Interviewer: The target is a DUF5648 domain-containing protein from Pleurotus.

Target sequence: MKFSFGLIASAFLAVQAAALPSSAEVAKNLSRDAAICPTFNFVPALFSAYNSNLTDHYYATSELEMLKIWVKRGYTPILVNARIFEEQKVSTVPLFRLYNKAAQDHYYTIDEVERQEKKNQGYEDKAIVGYVYASPICGSTPWHRMYNTKLQDHYYTPDPNQVKDAVSRGYVWEAIAAYVYMP

Starting minibinder: NKALMEFLKKNLPLAEAAEEAYGEIANAPDEFTEEQKEEILSGIEAIYNPLMSGYREAVKIQQ

Computed backbone of the complex, before any changes:
């Protein structure tokens, strides 16, 4: 270890009380959670595609990846779905892609509990798609996850109108999966 | 557009080879001079740009 526990301990005087945080530690954590936002001129597009034979949505930032899965796997491009970072920026976390071959379904999450639960259901880790926010900071907006049990398909969008449309087609809203920028 | 899709299918393997070549530079950058890196990257762009332009056109036609 290249740093002194004394320096770390003085910054976190209640290290032993980490399991039992004090009011001062809660206030310090809330102050630390005041967002530090990345500086950026451009946020890459998150593209979307759909395979009507598999009833499955796919999302990626790489146009070459989207071309590959169109040609090789039949995922037809739809639209730019959102904007997310391709490299980790301050205050961002990885967005994981998982896949369940039996269900023919791609699943996206930032949450380690959800990730493990999906693995227990037969999903396998495939990639880090990009980097997103875990909360509504830095001007970000909810990225909604919906699920259709008949199709076994997870569908994601930041657009409230697309959420309403999906619900009208038999999708059920599940959660805010992440916080992203509008396309 | 059937002709555009055939173009994409035909040229995709070239783009995959270019992606692999880029990875070789990224994984062992000290094995290449700056002139070699520029030449290789220029060649990669010459493959990628027409392919990606064709892809974007195909996407527009779908919409």
């Amino acid at each position: 270890m290249k740093f002194s526990f004394g320096l770390i301990a003085s910054a976190f005087l209640a290290v032993q009380a980490a399991a039992l945080p004090s009011s001062a530690e809660v206030a310090k954590n809330l102050s630390r959670d005041a967002a530090i936002c990345p500086t950026f001129n451009f946020v890459p597009a998150l593209f979307s595609a759909y395979n009507s034979n598999l009833t499955d949505h796919y999302y990626a930032t790489s146009e070459l990846e989207m071309l590959k899965i169109w040609v090789k796997r039949g995922y037809t491009p739809i639209l730019v779905n959102a904007r997310i970072f391709e490299e980790q920026k301050v205050s961002t976390v990885p967005l994981f892609r998982l896949y369940n071959k039996a269900a023919q379904d791609h699943y996206y999450t930032i949450d380690e509990v959800e990730r493990q639960e999906k693995k227990n259901q037969g999903y396998e880790d495939k990639a880090i798609v990009g980097y997103v926010y875990a909360s509504p900071i830095c001007g970000s907006t909810p990225w909604h996850r919906m699920y259709n049990t008949k199709l076994q398909d997870h569908y994601y969008t930041p657009d409230p109108n697309q959420v309403k449309d999906a619900v009208s087609r038999g999708y059920v809203w599940e959660a805010i999966a992440a916080y992203v920028y509008m396309p | 557009n059937k002709a555009l899709m055939e173009f994409l299918k035909k040229n995709l393997p070239l783009a995959e080879a270019a992606e692999e070549a880029y990875g070789e530079i990224a994984n062992a950058p000290d094995e290449f001079t700056e002139e070699q890196k520029e030449e290789i990257l220029s060649g990669i762009e010459a493959i990628y740009n027409p392919l990606m332009s064709g892809y974007r056109e195909a996407v527009k036609i779908q919409q």

Designer: Every structure and every effect on binding here is computed by a prediction model, not measured.

Interviewer: What does Y48E do in the binder's second helix?

Designer: It is predicted to be neutral. Tyrosine rests against target L64, while glutamate only grazes it, so that contact seems dispensable. The parent keeps Y48.

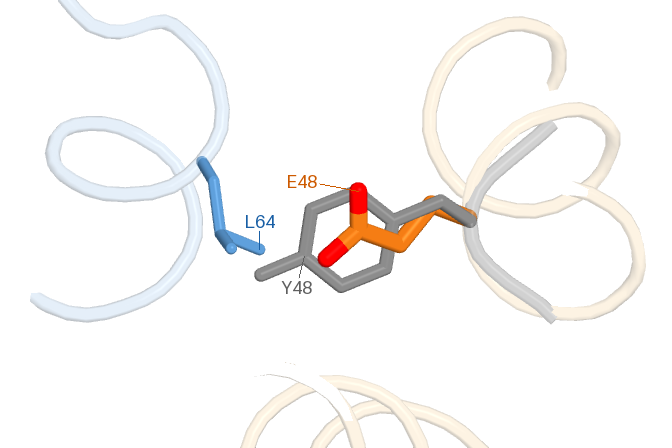
Y48E beside target L64, with the old side chain gray, the new one orange and the target blue. In every panel, a dashed line is a polar contact in that particular model; some don't hold up in repeat predictions, and the text doesn't count them.

Interviewer: And L12V, in the first helix?

Designer: This variant is predicted to bind more tightly and becomes the parent. Leucine touches target L67, K68 and V71; the shorter valine keeps L67 and K68. The salt bridge to K68 passes from binder E19 to E16, and binder L51 leaves L67. The gain may reflect a resettling of the helices.

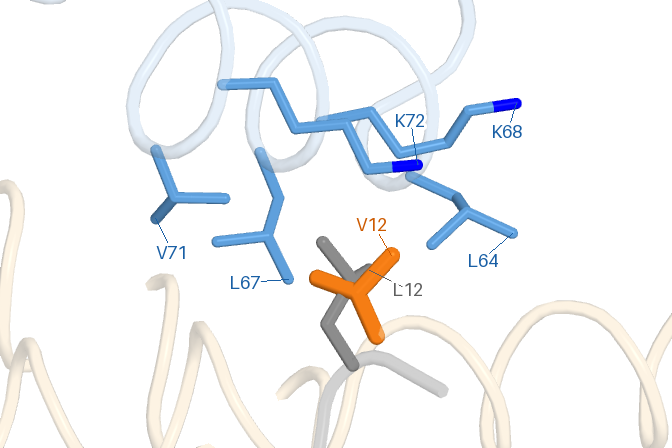
L12V among target L64, L67, K68, V71 and K72.

Interviewer: What about M5I+Y48W?

Designer: The predicted effect is strongly negative. In the parent, M5 lies against target W70 and Y48 skims L64, but the model cannot place this variant reliably. Either isoleucine's branching or tryptophan's bulk could be responsible.

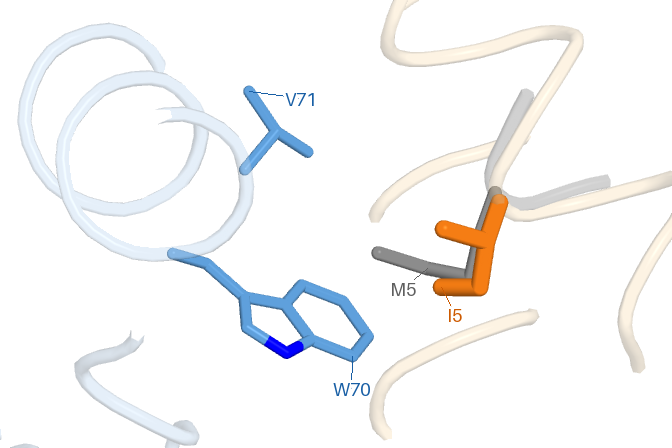
M5I near target W70 and V71.

Interviewer: How does M5F+E16W+R56K fare?

Designer: It is far less likely to bind, by the model. The binder sits differently, and none of the new residues holds on to the target. Gone are M5's contact with target W70 and the salt bridges from E16 to target K68 and R56 to target E63. The individual costs cannot be separated.

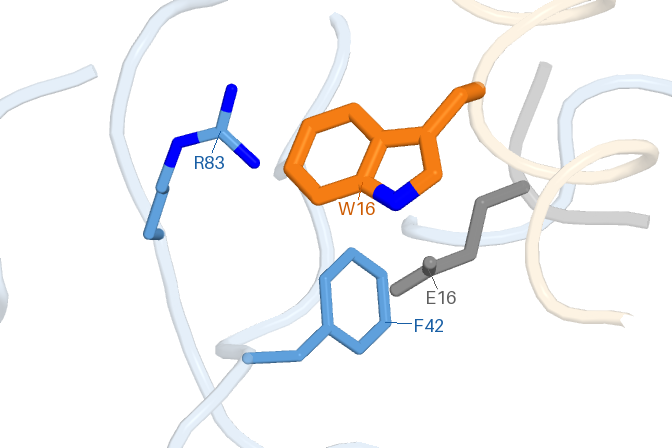
E16W near target F42 and R83, with the old binder overlaid on the new pose.

Interviewer: What happens with S42K+G54L?

Designer: It is predicted to be beneficial, and both substitutions carry forward. Neither position, both in the second helix, has a lasting target contact before or after, so contacts don't explain it. Replacing glycine might steady the helix, but that substitution is never tested alone.

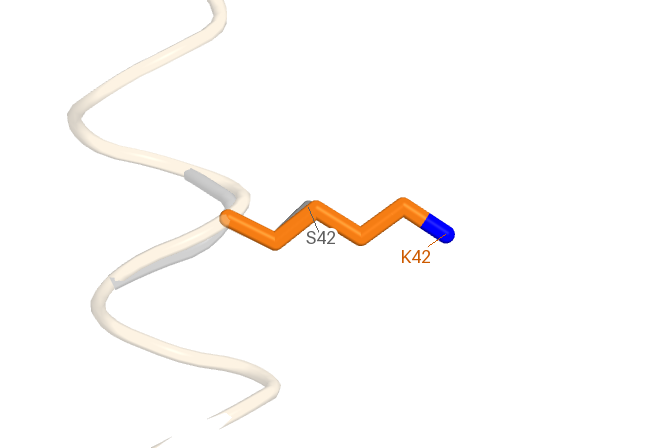
S42K, with no target residue close enough to draw.

Interviewer: And E16L?

Designer: It is predicted to bind much more weakly, with no dependable placement on the target. Glutamate lies along target K68 and pairs with its positive charge. Leucine cannot form that salt bridge, which suggests the charge matters here.

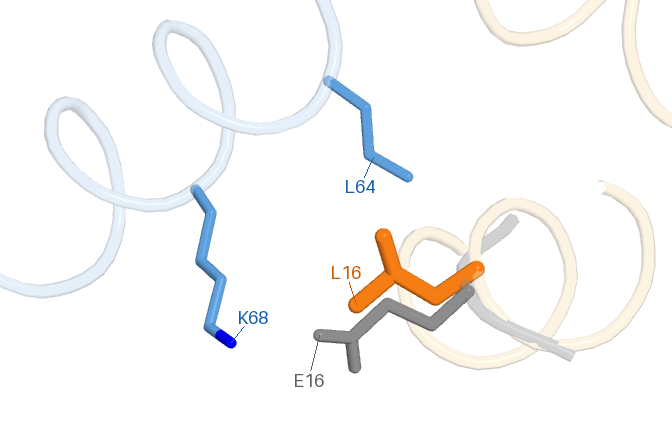
E16L overlaid on the parent's pose, beside target L64 and K68.

Interviewer: What does L8I do?

Designer: The predicted effect is strongly negative. Both isomers touch target L67, but the neighbors shift: binder V12 trades K68 for V71, A15 leaves L64, and E16 gains a salt bridge with K72. Isoleucine branches next to the backbone, which may nudge the first helix out of its favored position.

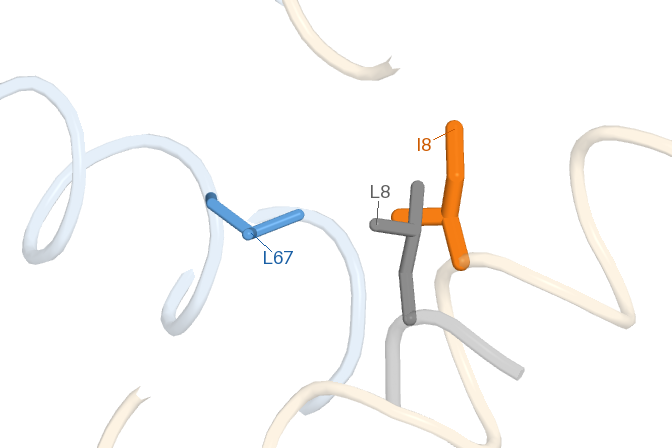
L8I against target L67.

Interviewer: And L8I+E45K?

Designer: This too is predicted to be highly deleterious. I8 still meets target L67, binder A15 again leaves L64, and E16 again pairs with K72. E45 only brushes target F3, and lysine loses even that. L8I alone is enough for a large drop, so this says little about position 45.

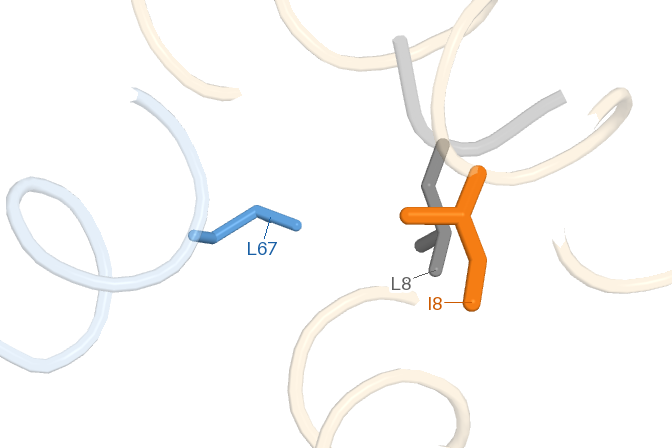
L8I beside target L67 in the double variant.

Interviewer: What about V12L+A18L+V59M?

Designer: It is much less likely to bind, by the model, which finds no convincing arrangement. In the parent, V12 meets target L67 and K68, V59 meets W70 and P77, and A18 is off the interface. Every substitution adds bulk, so crowding is plausible, but I can't say where.

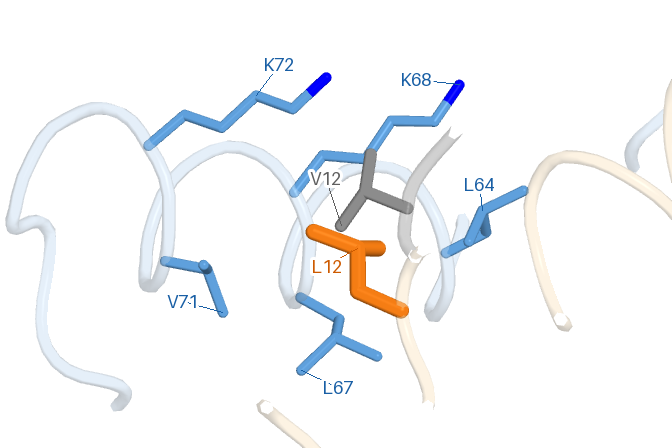
V12L near target L64, L67, K68, V71 and K72.

Interviewer: How does N1M+M5K+V12L compare with the parent?

Designer: It is predicted to bind more tightly and becomes the new parent. Methionine gives the previously unengaged N-terminus a contact with target W70. K5 keeps W70 and adds V71, presumably through its hydrocarbon stem, and L12 adds K72 to L67 and K68. Binder Y55 trades E63 for P77, while A15 leaves L64 and E16 keeps only its salt bridge to K68. The credit is shared, but leucine evidently can suit position 12.

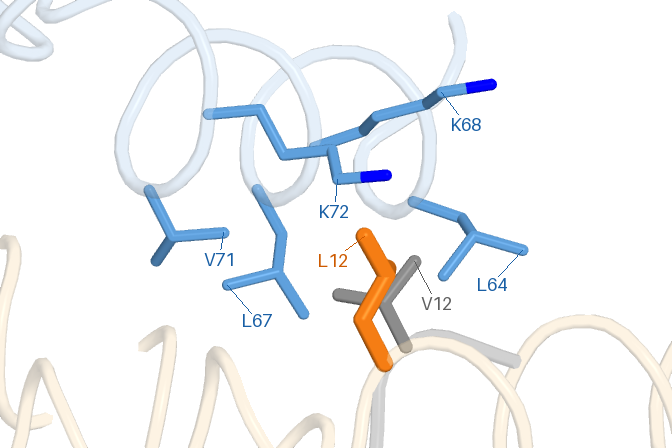
V12L in this variant, among target L64, L67, K68, V71 and K72.

Interviewer: And A58Y, late in the second helix?

Designer: It is predicted to bind more weakly. Alanine already touches target W70. Tyrosine reaches P77 as well, but binder M1 loses W70, so the large ring may displace a useful neighbor. A58 stays.

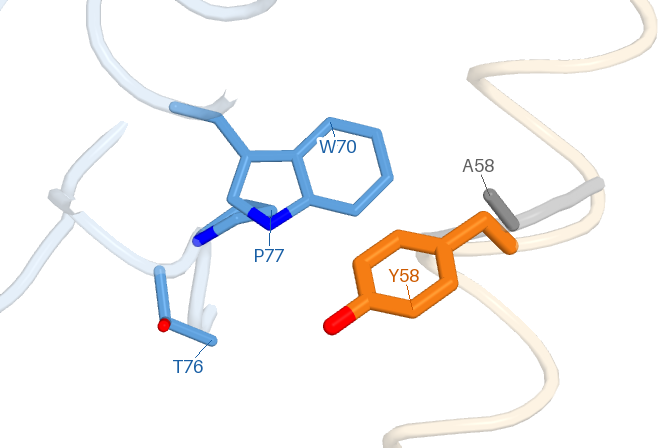
A58Y near target W70, T76 and P77.

Interviewer: What does K9A+Y55A do?

Designer: The predicted effect is negative and large. Y55 spans target M66, L67, W70 and P77, whereas alanine reaches only L67. Shortening K9 leaves just a glancing touch on V71 and K72. Binder M1 loses W70, K5 loses V71 and L8 loses L67, as L12, A15 and E16 settle against L64. Removing the ring probably hollows out the interface, though K9A may contribute.

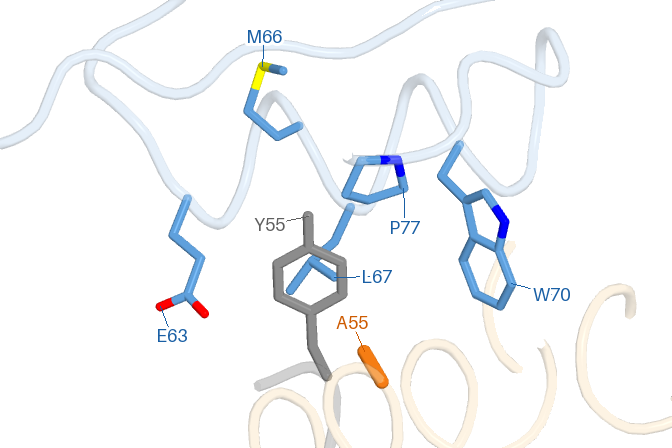
Y55A facing target E63, M66, L67, W70 and P77.

Interviewer: And L12I+M52H?

Designer: It is predicted to be strongly deleterious, and the model cannot dock it with any certainty. In the parent, L12 touches target L67, K68 and K72, and M52 covers E63 and L64. Histidine is more polar and less pliable than methionine, and isoleucine changes the shape at 12; either could spoil the fit.

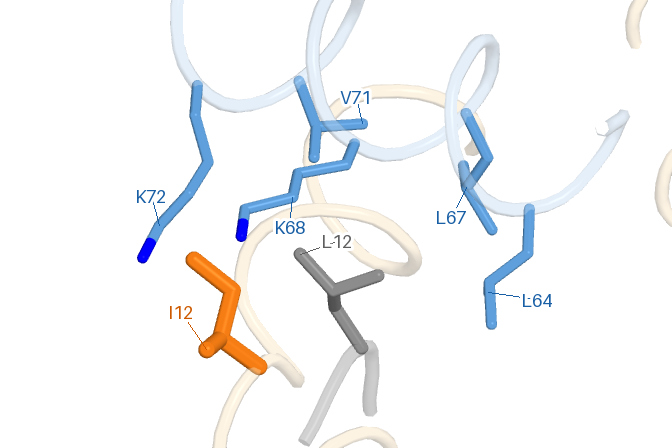
L12I overlaid on the parent's pose, near target L64, L67, K68, V71 and K72.

Interviewer: What happens with K5R+E16N+R56K?

Designer: It is predicted to bind far more weakly. R5 keeps target W70 and V71 and adds hydrogen bonds to their backbone, and K56 preserves the salt bridge to E63. But N16 loses the pairing with K68 and only skims L64. Given E16L, the missing charge is the likeliest cause, though it isn't isolated here.

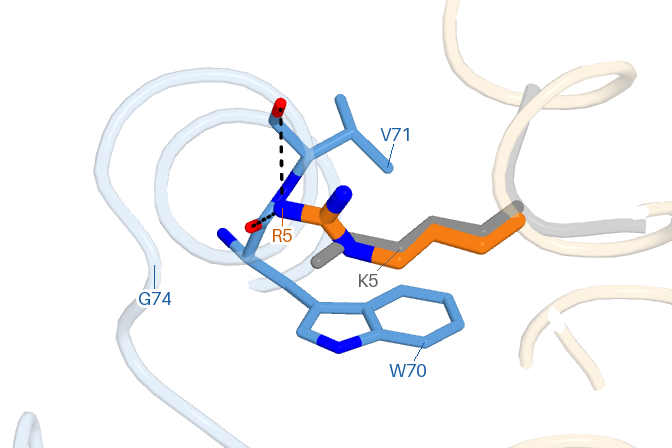
K5R beside target W70, V71 and G74.

Interviewer: What about K5G+L12S?

Designer: It is far less likely to bind, by the model. The pose changes, and neither new residue stays in touch with the target. Glycine and serine presumably offer too little nonpolar surface to replace K5 on target W70 and V71, and L12 on L67, K68 and K72.

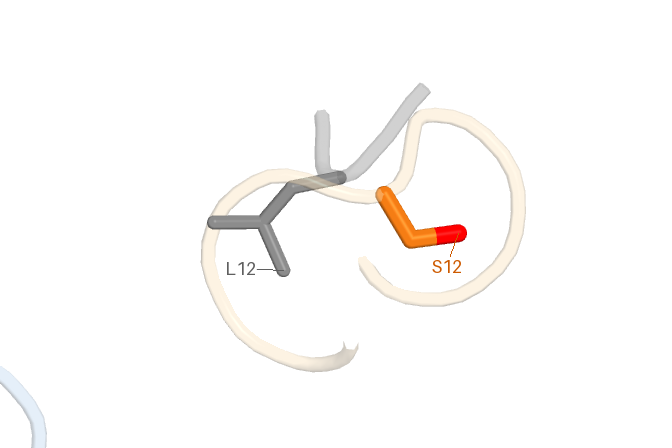
L12S, with no target residue near enough to draw.

Interviewer: And Q62M, near the C-terminus?

Designer: The predicted effect is positive, and the substitution is kept. Glutamine touches target W70; methionine holds that and also reaches P77. A flexible, nonpolar side chain seems to suit these rings better than an amide does.

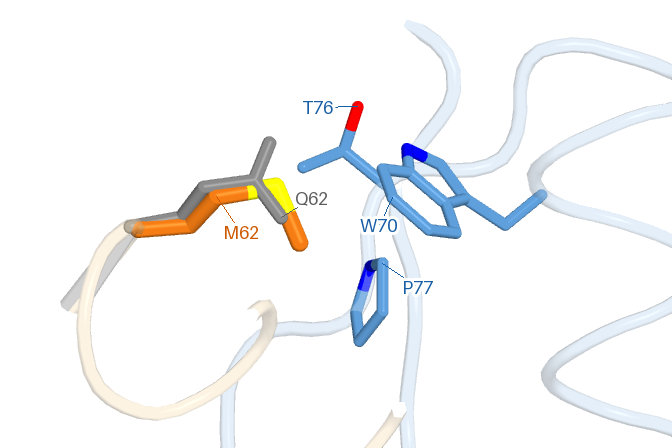
Q62M near target W70, T76 and P77.

Interviewer: Which design comes out best overall?

Designer: That last variant, N1M+M5K+S42K+G54L+Q62M relative to the start, with leucine restored at 12. It is predicted to bind much more tightly than the starting design, and the model is confident in its interface.

Final sequence: MKALKEFLKKNLPLAEAAEEAYGEIANAPDEFTEEQKEEILKGIEAIYNPLMSLYREAVKIMQ

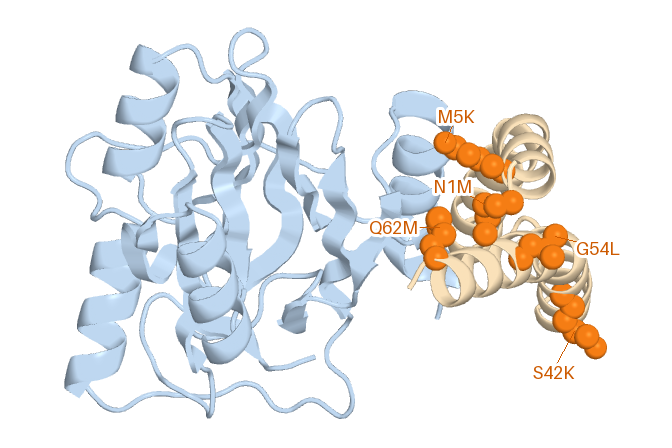
The final complex, with the target pale blue, the binder pale orange and side chains that differ from the start as orange spheres.

Interviewer: So what does this target want from a binder?

Designer: The predictions favor nonpolar cover over the target helix from L64 to V71 and the nearby P77. That means leucine at binder position 8, leucine or valine at 12, and probably M52 and the broad ring of Y55. Around target W70, they favor a small residue at 58 and flexible M62, with M1 and K5 supported only as part of a group.

Charge pairing flanks this patch. Binder E16 with target K68 has the clearest support, while R56 pairs with target E63 but is never tested alone. Position 48 appears more forgiving, since it accepts glutamate.

The predictions argue against removing the negative charge at 16, isoleucine at 8 and tyrosine at 58. Less certainly, since those substitutions come in pairs, they also disfavor stripping positions 5, 9, 12 and 55 down to very small side chains.